Designing a nanobody against a Drosophila MADF domain-containing protein

The binder covers a patch of a Drosophila MADF domain-containing protein made up of the start of the chain, two helices, and neighboring strands and loops. The binder is a nanobody, with binding loops CDR1, CDR2 and CDR3 set on a framework. All structures and binding outcomes here are computed, not measured.

Target sequence: MSLDNHFHKVRHYYPGILTNVRHVLSSGKCTSPKHTMTLSQIRAGYRELTNERFPNMGDPRLELCFLLSAPYIACFANKHGTFHFYIVPHADN

Starting binder: DVQLVESGGGLVQAGGSLRLSCAASGFTFDELLSYWGRQAPGKGREWVSGIFAISGKLAYASSVKGRFTISRDNAKNTLYLQMNNLKPEDTALYYCARVGFDLSSGSVLEYWGQGTQVTVSS

The two are predicted to dock like this:
């Protein structure tokens, strides 16, 4: 079983998970490197939006890689390795 | 055995360029992320640049974006860091890291190389 299949299963178990993250980032106007959220801020916004917790995958590096599997999510890292997320234009049909 | 071997470090004048390499062997896990970090004497570790295996996306620390380029050669199982327009503040021990998901243990594993020294003179 590959890691990619694991992420597909997460999306099936949590329908709309990445779309909900897109909405969290959009509502925060996180559309450029100047206006972003960290993973902790995404978790808080996700809970506020859905009334459910963003799933704990057991390691933040898995959660990071999972978020970046969405084509409309971009990131950068500060020098301490803290990742910041924002949305970019993408056709998601 | 898992091995990561960095090379390509050295002494260079400010404004110069270096290309670091990190050859990997012995890995049997699904890769999540490959990255470069650095550590200057008396300072904490600094994340520099990474490649995310599933998405293929690249990430850079703001201090190096536009000057450094990360890449990989899958046939050689080698990670590269092209460093252009080097500055004295880029002086550090540069190390590569590979992060994988081990299906047998269900754990995330992280391996580091010994590092290669980069020294940028003014």
């Amino acid at each position: 079983m590959s890691l990619d299949n694991h992420f597909h299963k997460v999306r099936h178990y949590y329908p709309g998970i990445l779309t909900n993250v897109r909405h969290v980032l959009s509502s925060g106007k996180c559309t450029s490197p100047k206006h972003t959220m960290t993973l902790s801020q995404i978790r808080a916004g996700y809970r506020e939006l859905t009334n459910e917790r963003f799933p704990n995958m057991g390691d933040p590096r898995l959660e990071l890689c999972f978020l970046l599997s969405a084509p409309y999510i971009a990131c950068f890292a500060n020098k301490h390795g803290t990742f910041h997320f924002y949305i970019v234009p993408h056709a998601d049909n | 055995d898992v091995q990561l071997v960095e090379s390509g470090g050295g002494l260079v004048q400010a404004g110069g360029s270096l290309r670091l390499s990190c050859a990997a062997s012995g890995f049997t896990f699904d890769e999540l992320l490959s990255y470069w970090g650095r550590q200057a004497p008396g300072k904490g570790r600094e994340w520099v640049s990474g490649i995310f295996a599933i998405s293929g996306k690249l990430a850079y620390a703001s201090s190096v974006k536009g000057r450094f380029t990360i890449s990989r050669d899958n046939a050689k199982n080698t990670l590269y860091l092209q460093m252009n327009n080097l500055k004295p503040e880029d002086t550090a021990l540069y190390y590569c890291a590979r992060v994988g998901f081990d299906l047998s243990s269900g754990s995330v594993l992280e391996y580091w190389g010994q590092g290669t020294q980069v020294t940028v003179s003014s």

Numbering is sequential along each chain, not by an antibody scheme. Each trial alters the best design so far and is compared with it.

Would F101I in CDR3 strengthen the binder's grip on the target? No, predicted binding stays roughly where it was, and the substitution is not kept. The phenylalanine lies against target L3 and L62, while the smaller isoleucine reaches only L62. Binder V99 gains contact with target R61, and binder V108 loses L62. The aromatic ring appears dispensable here.

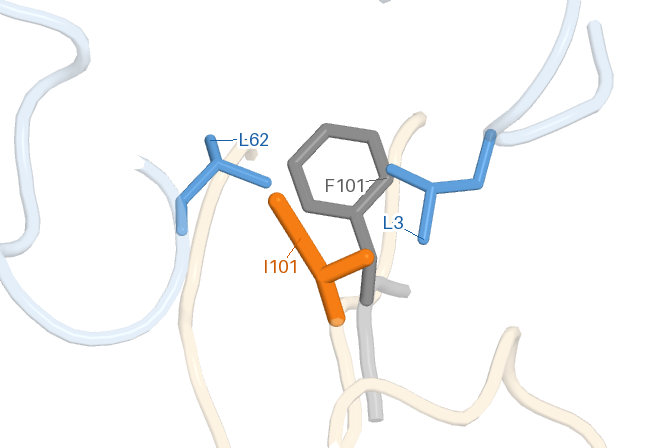
F101I beside target L3 and L62, with the old side chain gray, the new one orange and target residues blue. Here and below, any dashes link polar atoms that lie close in one sampled model; a bond that most other predictions lack is treated as absent in the text.

What happens to binding in the V99D variant? It likely goes down. This CDR3 valine only grazes target R61, whereas aspartate forms a salt bridge with it, and binder L32 meets R61 too. The added contacts do not explain the loss, though shielding a charge from water may cost more than the bridge returns.

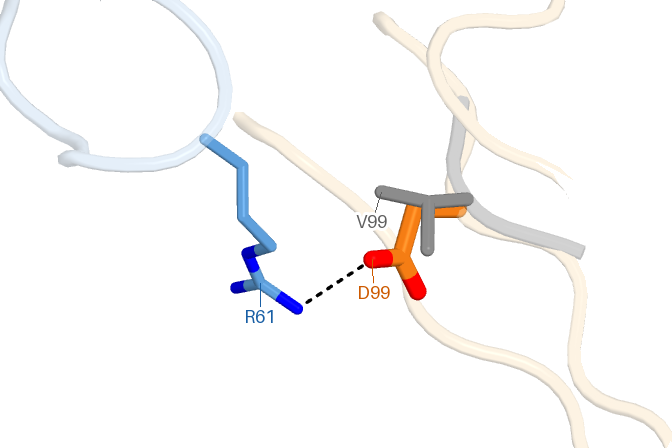
V99D beside target R61.

What is the expected outcome of S55G with S105T? Probably unchanged binding, and neither is kept. In CDR2, glycine gives up the serine's faint contact with target L68 and S69, while binder I54 gains target F7 and S69. CDR3 position 105 has no lasting contact with either side chain, so little seems to be at stake.

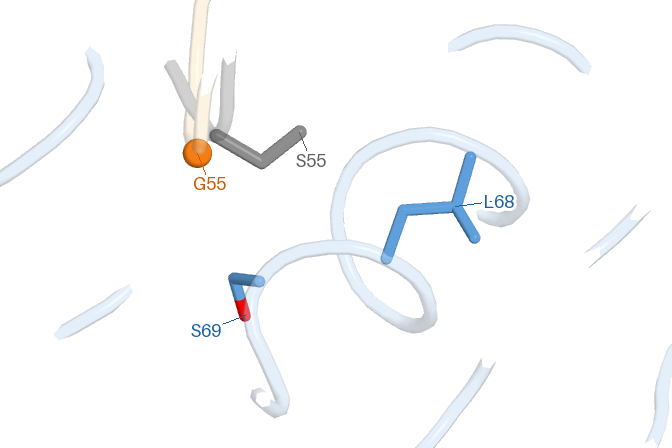
S55G beside target L68 and S69.

Could K57E with E110D boost binding? No, predicted binding falls sharply, and the variant cannot be placed reliably on the target. In CDR2, K57 had hydrogen-bonded to the backbone of target L68, A70 and I73, while E110 in CDR3 had a salt bridge with target R61. Glutamate cannot donate those hydrogen bonds, and aspartate has a shorter reach, so either substitution could contribute.

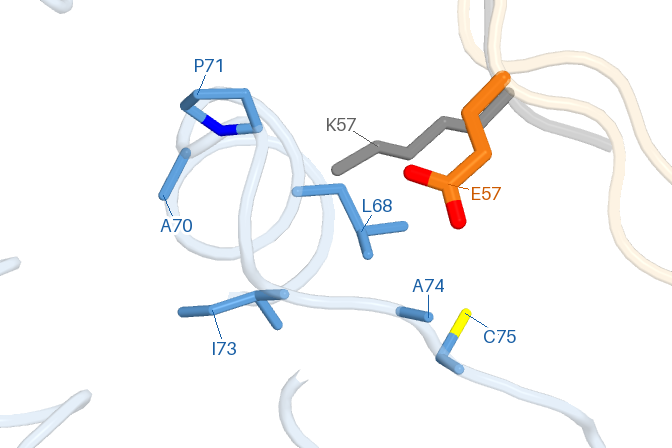
K57E with target L68, A70, I73 and their neighbors.

How does K57E with V99I affect affinity? Predicted affinity decreases greatly, again with no dependable model of the complex. V99I modestly enlarges a side chain that only skims target R61, while K57E reverses a charge beside the target backbone. Since this trial and the previous one share K57E, suspicion falls on the loss of lysine, though neither isolates it.

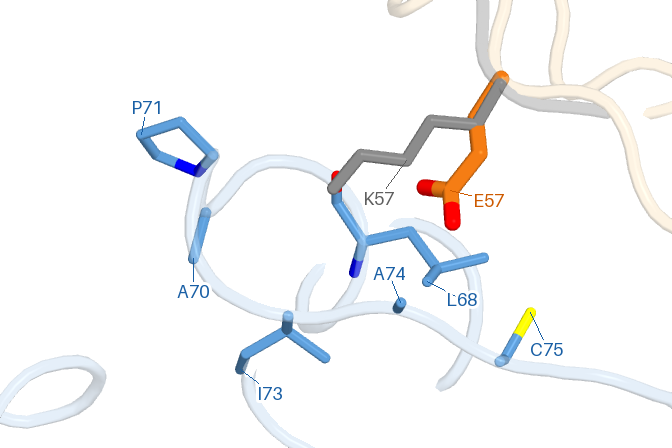
K57E, laid onto the earlier design's pose, near target L68, A70 and I73.

Would I54M with K57R tighten the grip of the binder? No, this CDR2 pair is predicted to weaken it. Methionine keeps target L3 and adds D4 and F7. Arginine still bonds to the backbone of target A70 and I73, but trades L68 for P71. Its broader tip may suit the site less well, although the two effects cannot be separated.

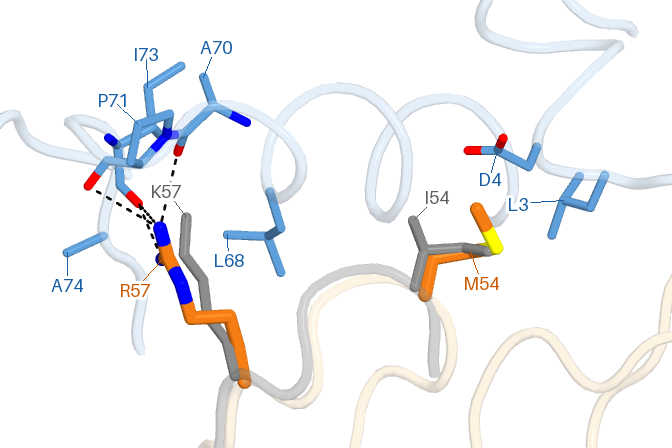
K57R and I54M with target L3, D4, L68, A70, P71 and I73.

What happens to binding when L32I and F101I come together? It likely goes up, and both are carried forward. In CDR1, I32 keeps target L62 and C65 but leaves L3, while I101 only brushes L3 and L62. Binder I54 gains target F7, and binder V99 replaces V108 against target R61. F101I alone made little difference, which suggests that the branched isoleucine at 32 fits the helix better, by itself or together with I101.

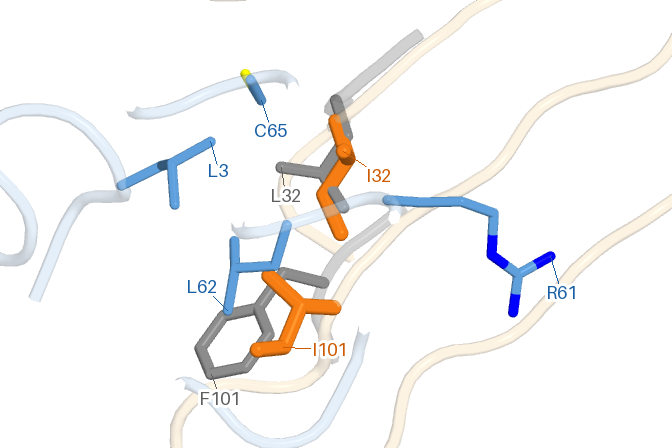
L32I and F101I with target L3, R61, L62 and C65.

What outcome is expected from F52T with S55T? Probably much diminished binding, with no trustworthy placement of the binder. In CDR2, F52 had rested against target L64, C65, L68 and F83, and S55 had bonded to the backbone of L68. Threonine seems too small and polar to cover that hydrophobic patch, though S55T may share the blame.

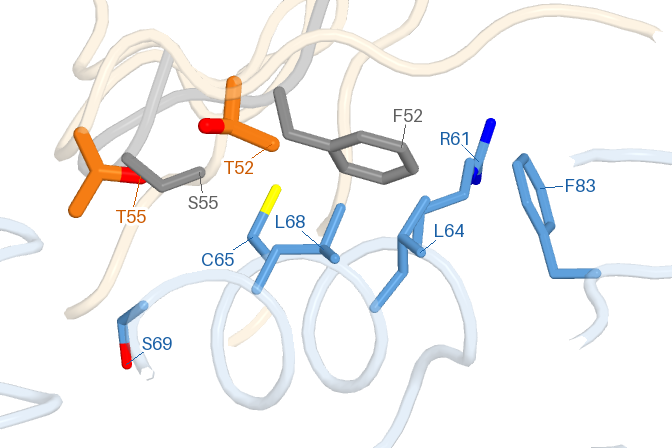
F52T and S55T with target L64, C65, L68, S69 and F83.

Could V99W boost the binder's hold? Yes, binding is predicted to rise, and W99 joins the best design so far. Valine met only target R61, but tryptophan spans R61 and L64. Elsewhere in CDR3, I101 and L103 gain target L3, and V108 regains R61. A broad ring can lie along both arginine and leucine, which may be why it helps where the small, charged aspartate did not.

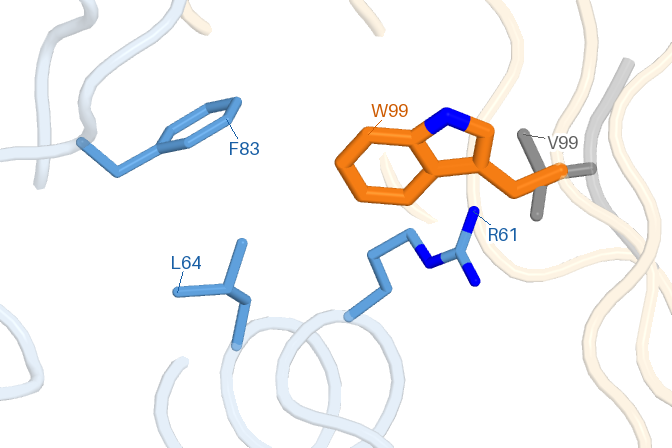
V99W with target R61, L64 and F83.

What effect do S55G and L103D have on affinity? Computed affinity drops steeply. L103 in CDR3 had covered target M1, S2, L3 and H6, whereas aspartate offers just a hydrogen bond to the M1 backbone. Binder D30 and I101 also stop resting against L3. G55 gives up only light contacts and was tolerated earlier, so the loss of the hydrophobic leucine is the likelier cause.

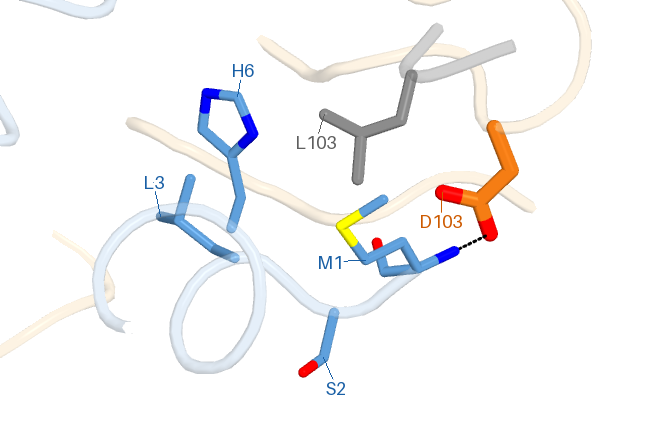
L103D with target M1, S2, L3 and H6.

Would L33F with F52I strengthen the grip? No, the modelled grip is far weaker. F33 in CDR1 makes firmer contact with target F83 than leucine did, but I52 keeps only target C65 and L68, letting go of L64 and F83. Binder I101 and L103 lose target L3 as well. A ring at 33 apparently cannot make up for the one removed at 52.

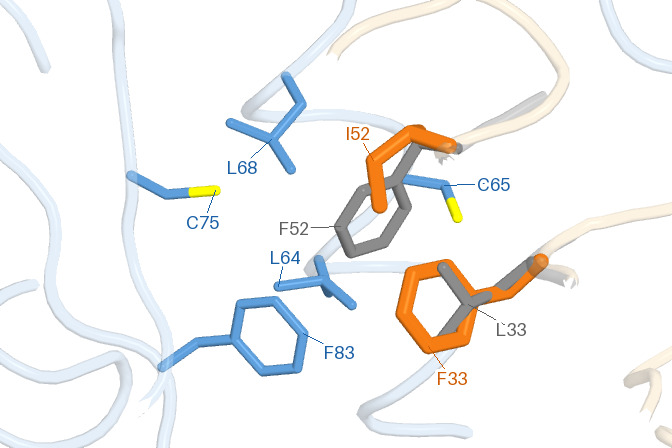
F52I and L33F with target L64, C65, L68 and F83.

What happens to binding in the G100V variant? It likely goes up, and V100 is kept. Neither residue makes sustained contact with the target, so contacts do not explain the gain. Valine allows fewer backbone shapes than glycine and may steady CDR3 between W99 and I101.

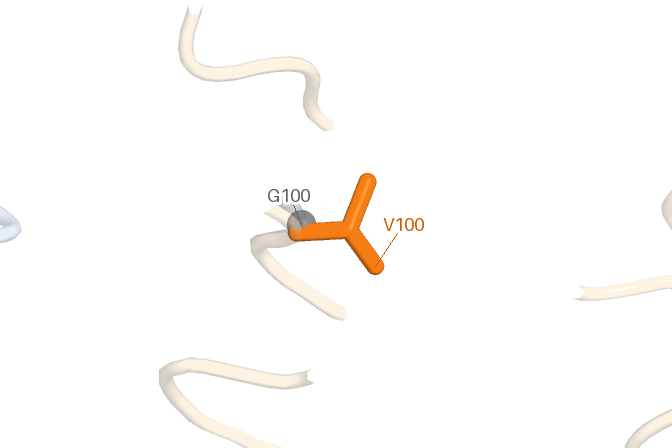
G100V, with no target residue near enough to be drawn.

What is the expected result of S55G with K57N? Probably diminished binding. Glycine removes the serine's hydrogen bond to the backbone of target L68. Asparagine still touches and bonds to L68, but lacks the lysine's bonds to target A70 and I73, plausibly because it is too short. Either loss could matter.

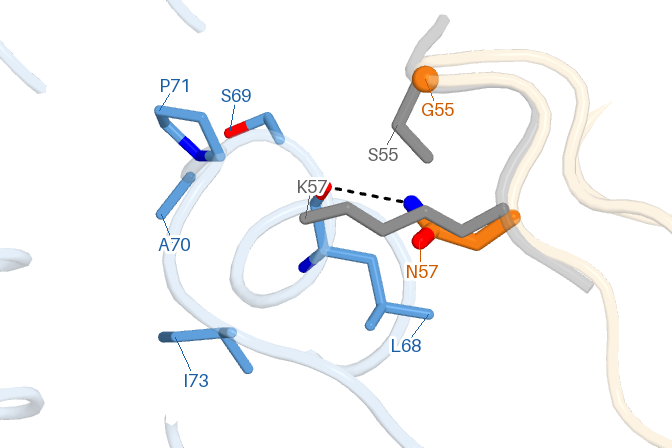
K57N and S55G with target L68, S69, A70 and I73.

Could K57Y boost binding? No, it likely reduces it. Tyrosine lies against target L68, A74 and C75 and bonds to the C75 backbone, but the lysine's bonds to L68, A70 and I73 are gone. Binder W47 also loses packing with target K79, and binder A59 with target F83. This single substitution suggests that the site prefers a flexible, positively charged donor to a ring.

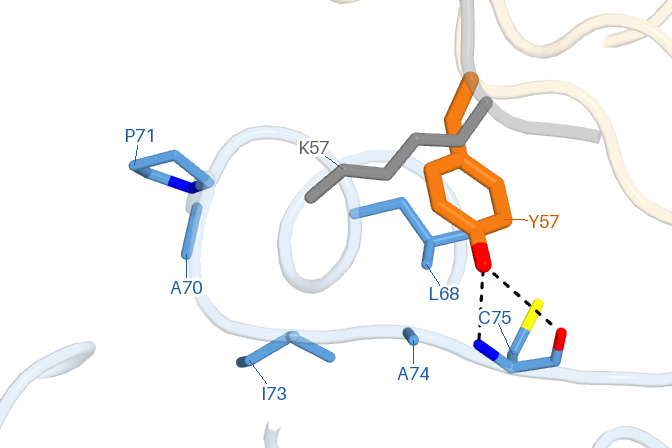
K57Y with target L68, A70, I73, A74 and C75.

How does affinity respond to F52V with K57M? It is predicted to decrease greatly. Valine retains only target L68 from the phenylalanine's patch. Methionine touches target A74 but, lacking the lysine's amino group, makes none of its backbone bonds. Binder I32, W47 and A59 each lose contact too, suggesting a wider loosening.

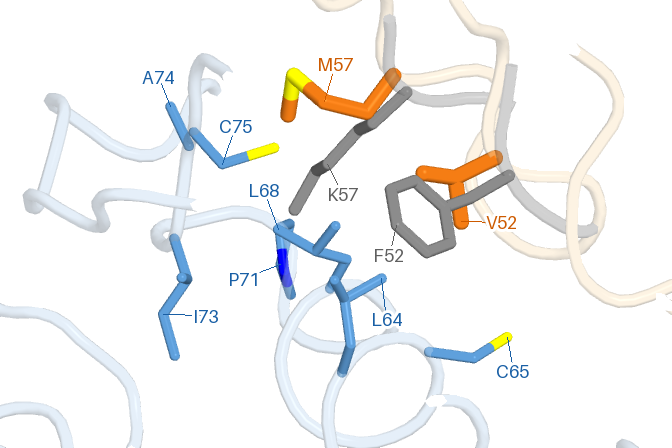
F52V and K57M with target L64, C65, L68, I73 and A74.

Would I32Y with F52H give the binder a stronger grip? No, predicted binding is far weaker, and no reliable bound arrangement emerges. I32 had sat against target L62 and C65, beside the patch under F52. Tyrosine may crowd that helix, and histidine may be too polar for the patch, but this trial cannot tell them apart.

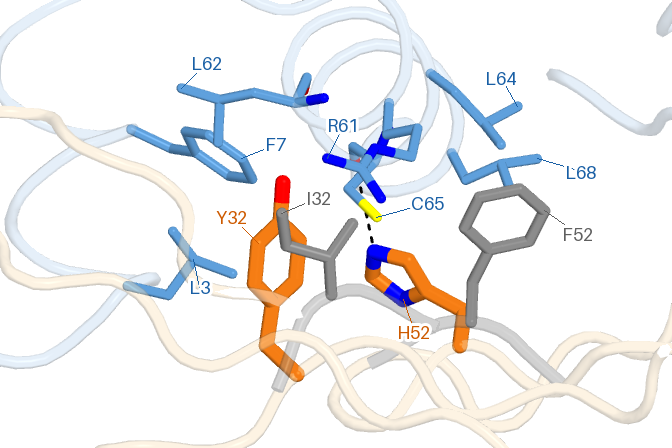
F52H and I32Y with target L62, L64, C65 and L68.

What happens to binding with I32W alone? It likely falls a long way, and the binder's position becomes uncertain. Tryptophan is much bulkier than the isoleucine that met target L62 and C65. Together with the tyrosine variant, this suggests room for leucine or isoleucine but not for a large ring.

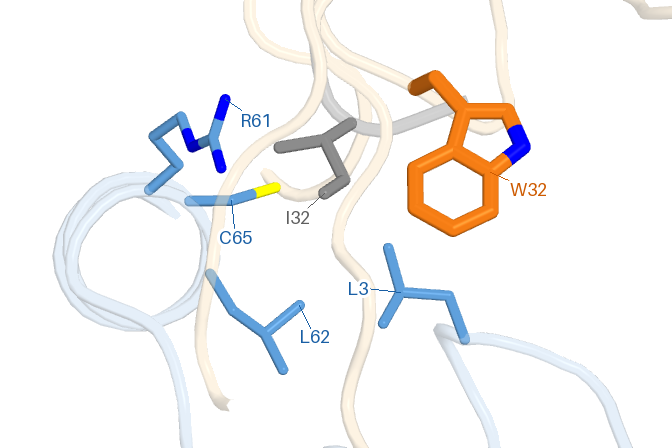
I32W, laid onto the earlier design's pose, near target L3, R61, L62 and C65.

The best design overall carries L32I, V99W, G100V and F101I. It is predicted to bind far better than the starting design, and its interface is modelled with confidence.

Final binder: DVQLVESGGGLVQAGGSLRLSCAASGFTFDEILSYWGRQAPGKGREWVSGIFAISGKLAYASSVKGRFTISRDNAKNTLYLQMNNLKPEDTALYYCARWVIDLSSGSVLEYWGQGTQVTVSS

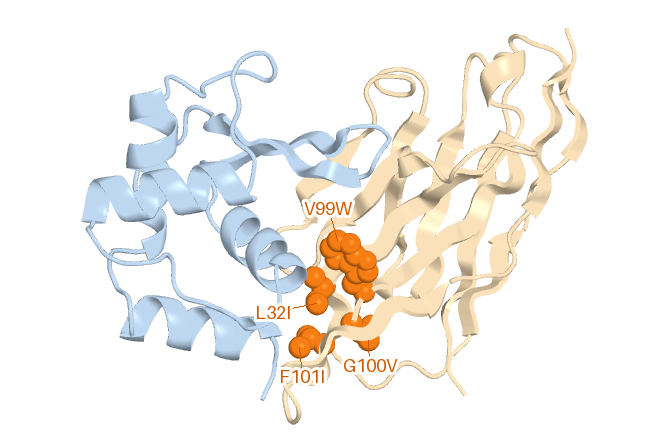
The whole final complex, with the target pale blue, the binder pale orange and side chains that differ from the start as orange spheres.

The predictions favor a binder that covers the target's helices with hydrophobic side chains sized to each spot. That means a compact isoleucine at 32 against target L62 and C65, phenylalanine at 52 over target L64, C65, L68 and F83, tryptophan at 99 along target R61 and L64, and leucine at 103 at the start of the target chain. Valine is favored over glycine at 100, and position 101 needs no ring.

Among polar contacts, they favor lysine at 57, bonded to the backbone of target L68, A70 and I73. The final model also retains the salt bridge from binder E110 to target R61 and backbone bonds from binder D30 to target L3 and from framework W47 to target K79, though no trial tests these alone. The changes to avoid are large rings at 32, acidic residues at 99 or 103, and replacements for F52 or K57, bearing in mind that the evidence at 52 and 103 comes only from paired substitutions.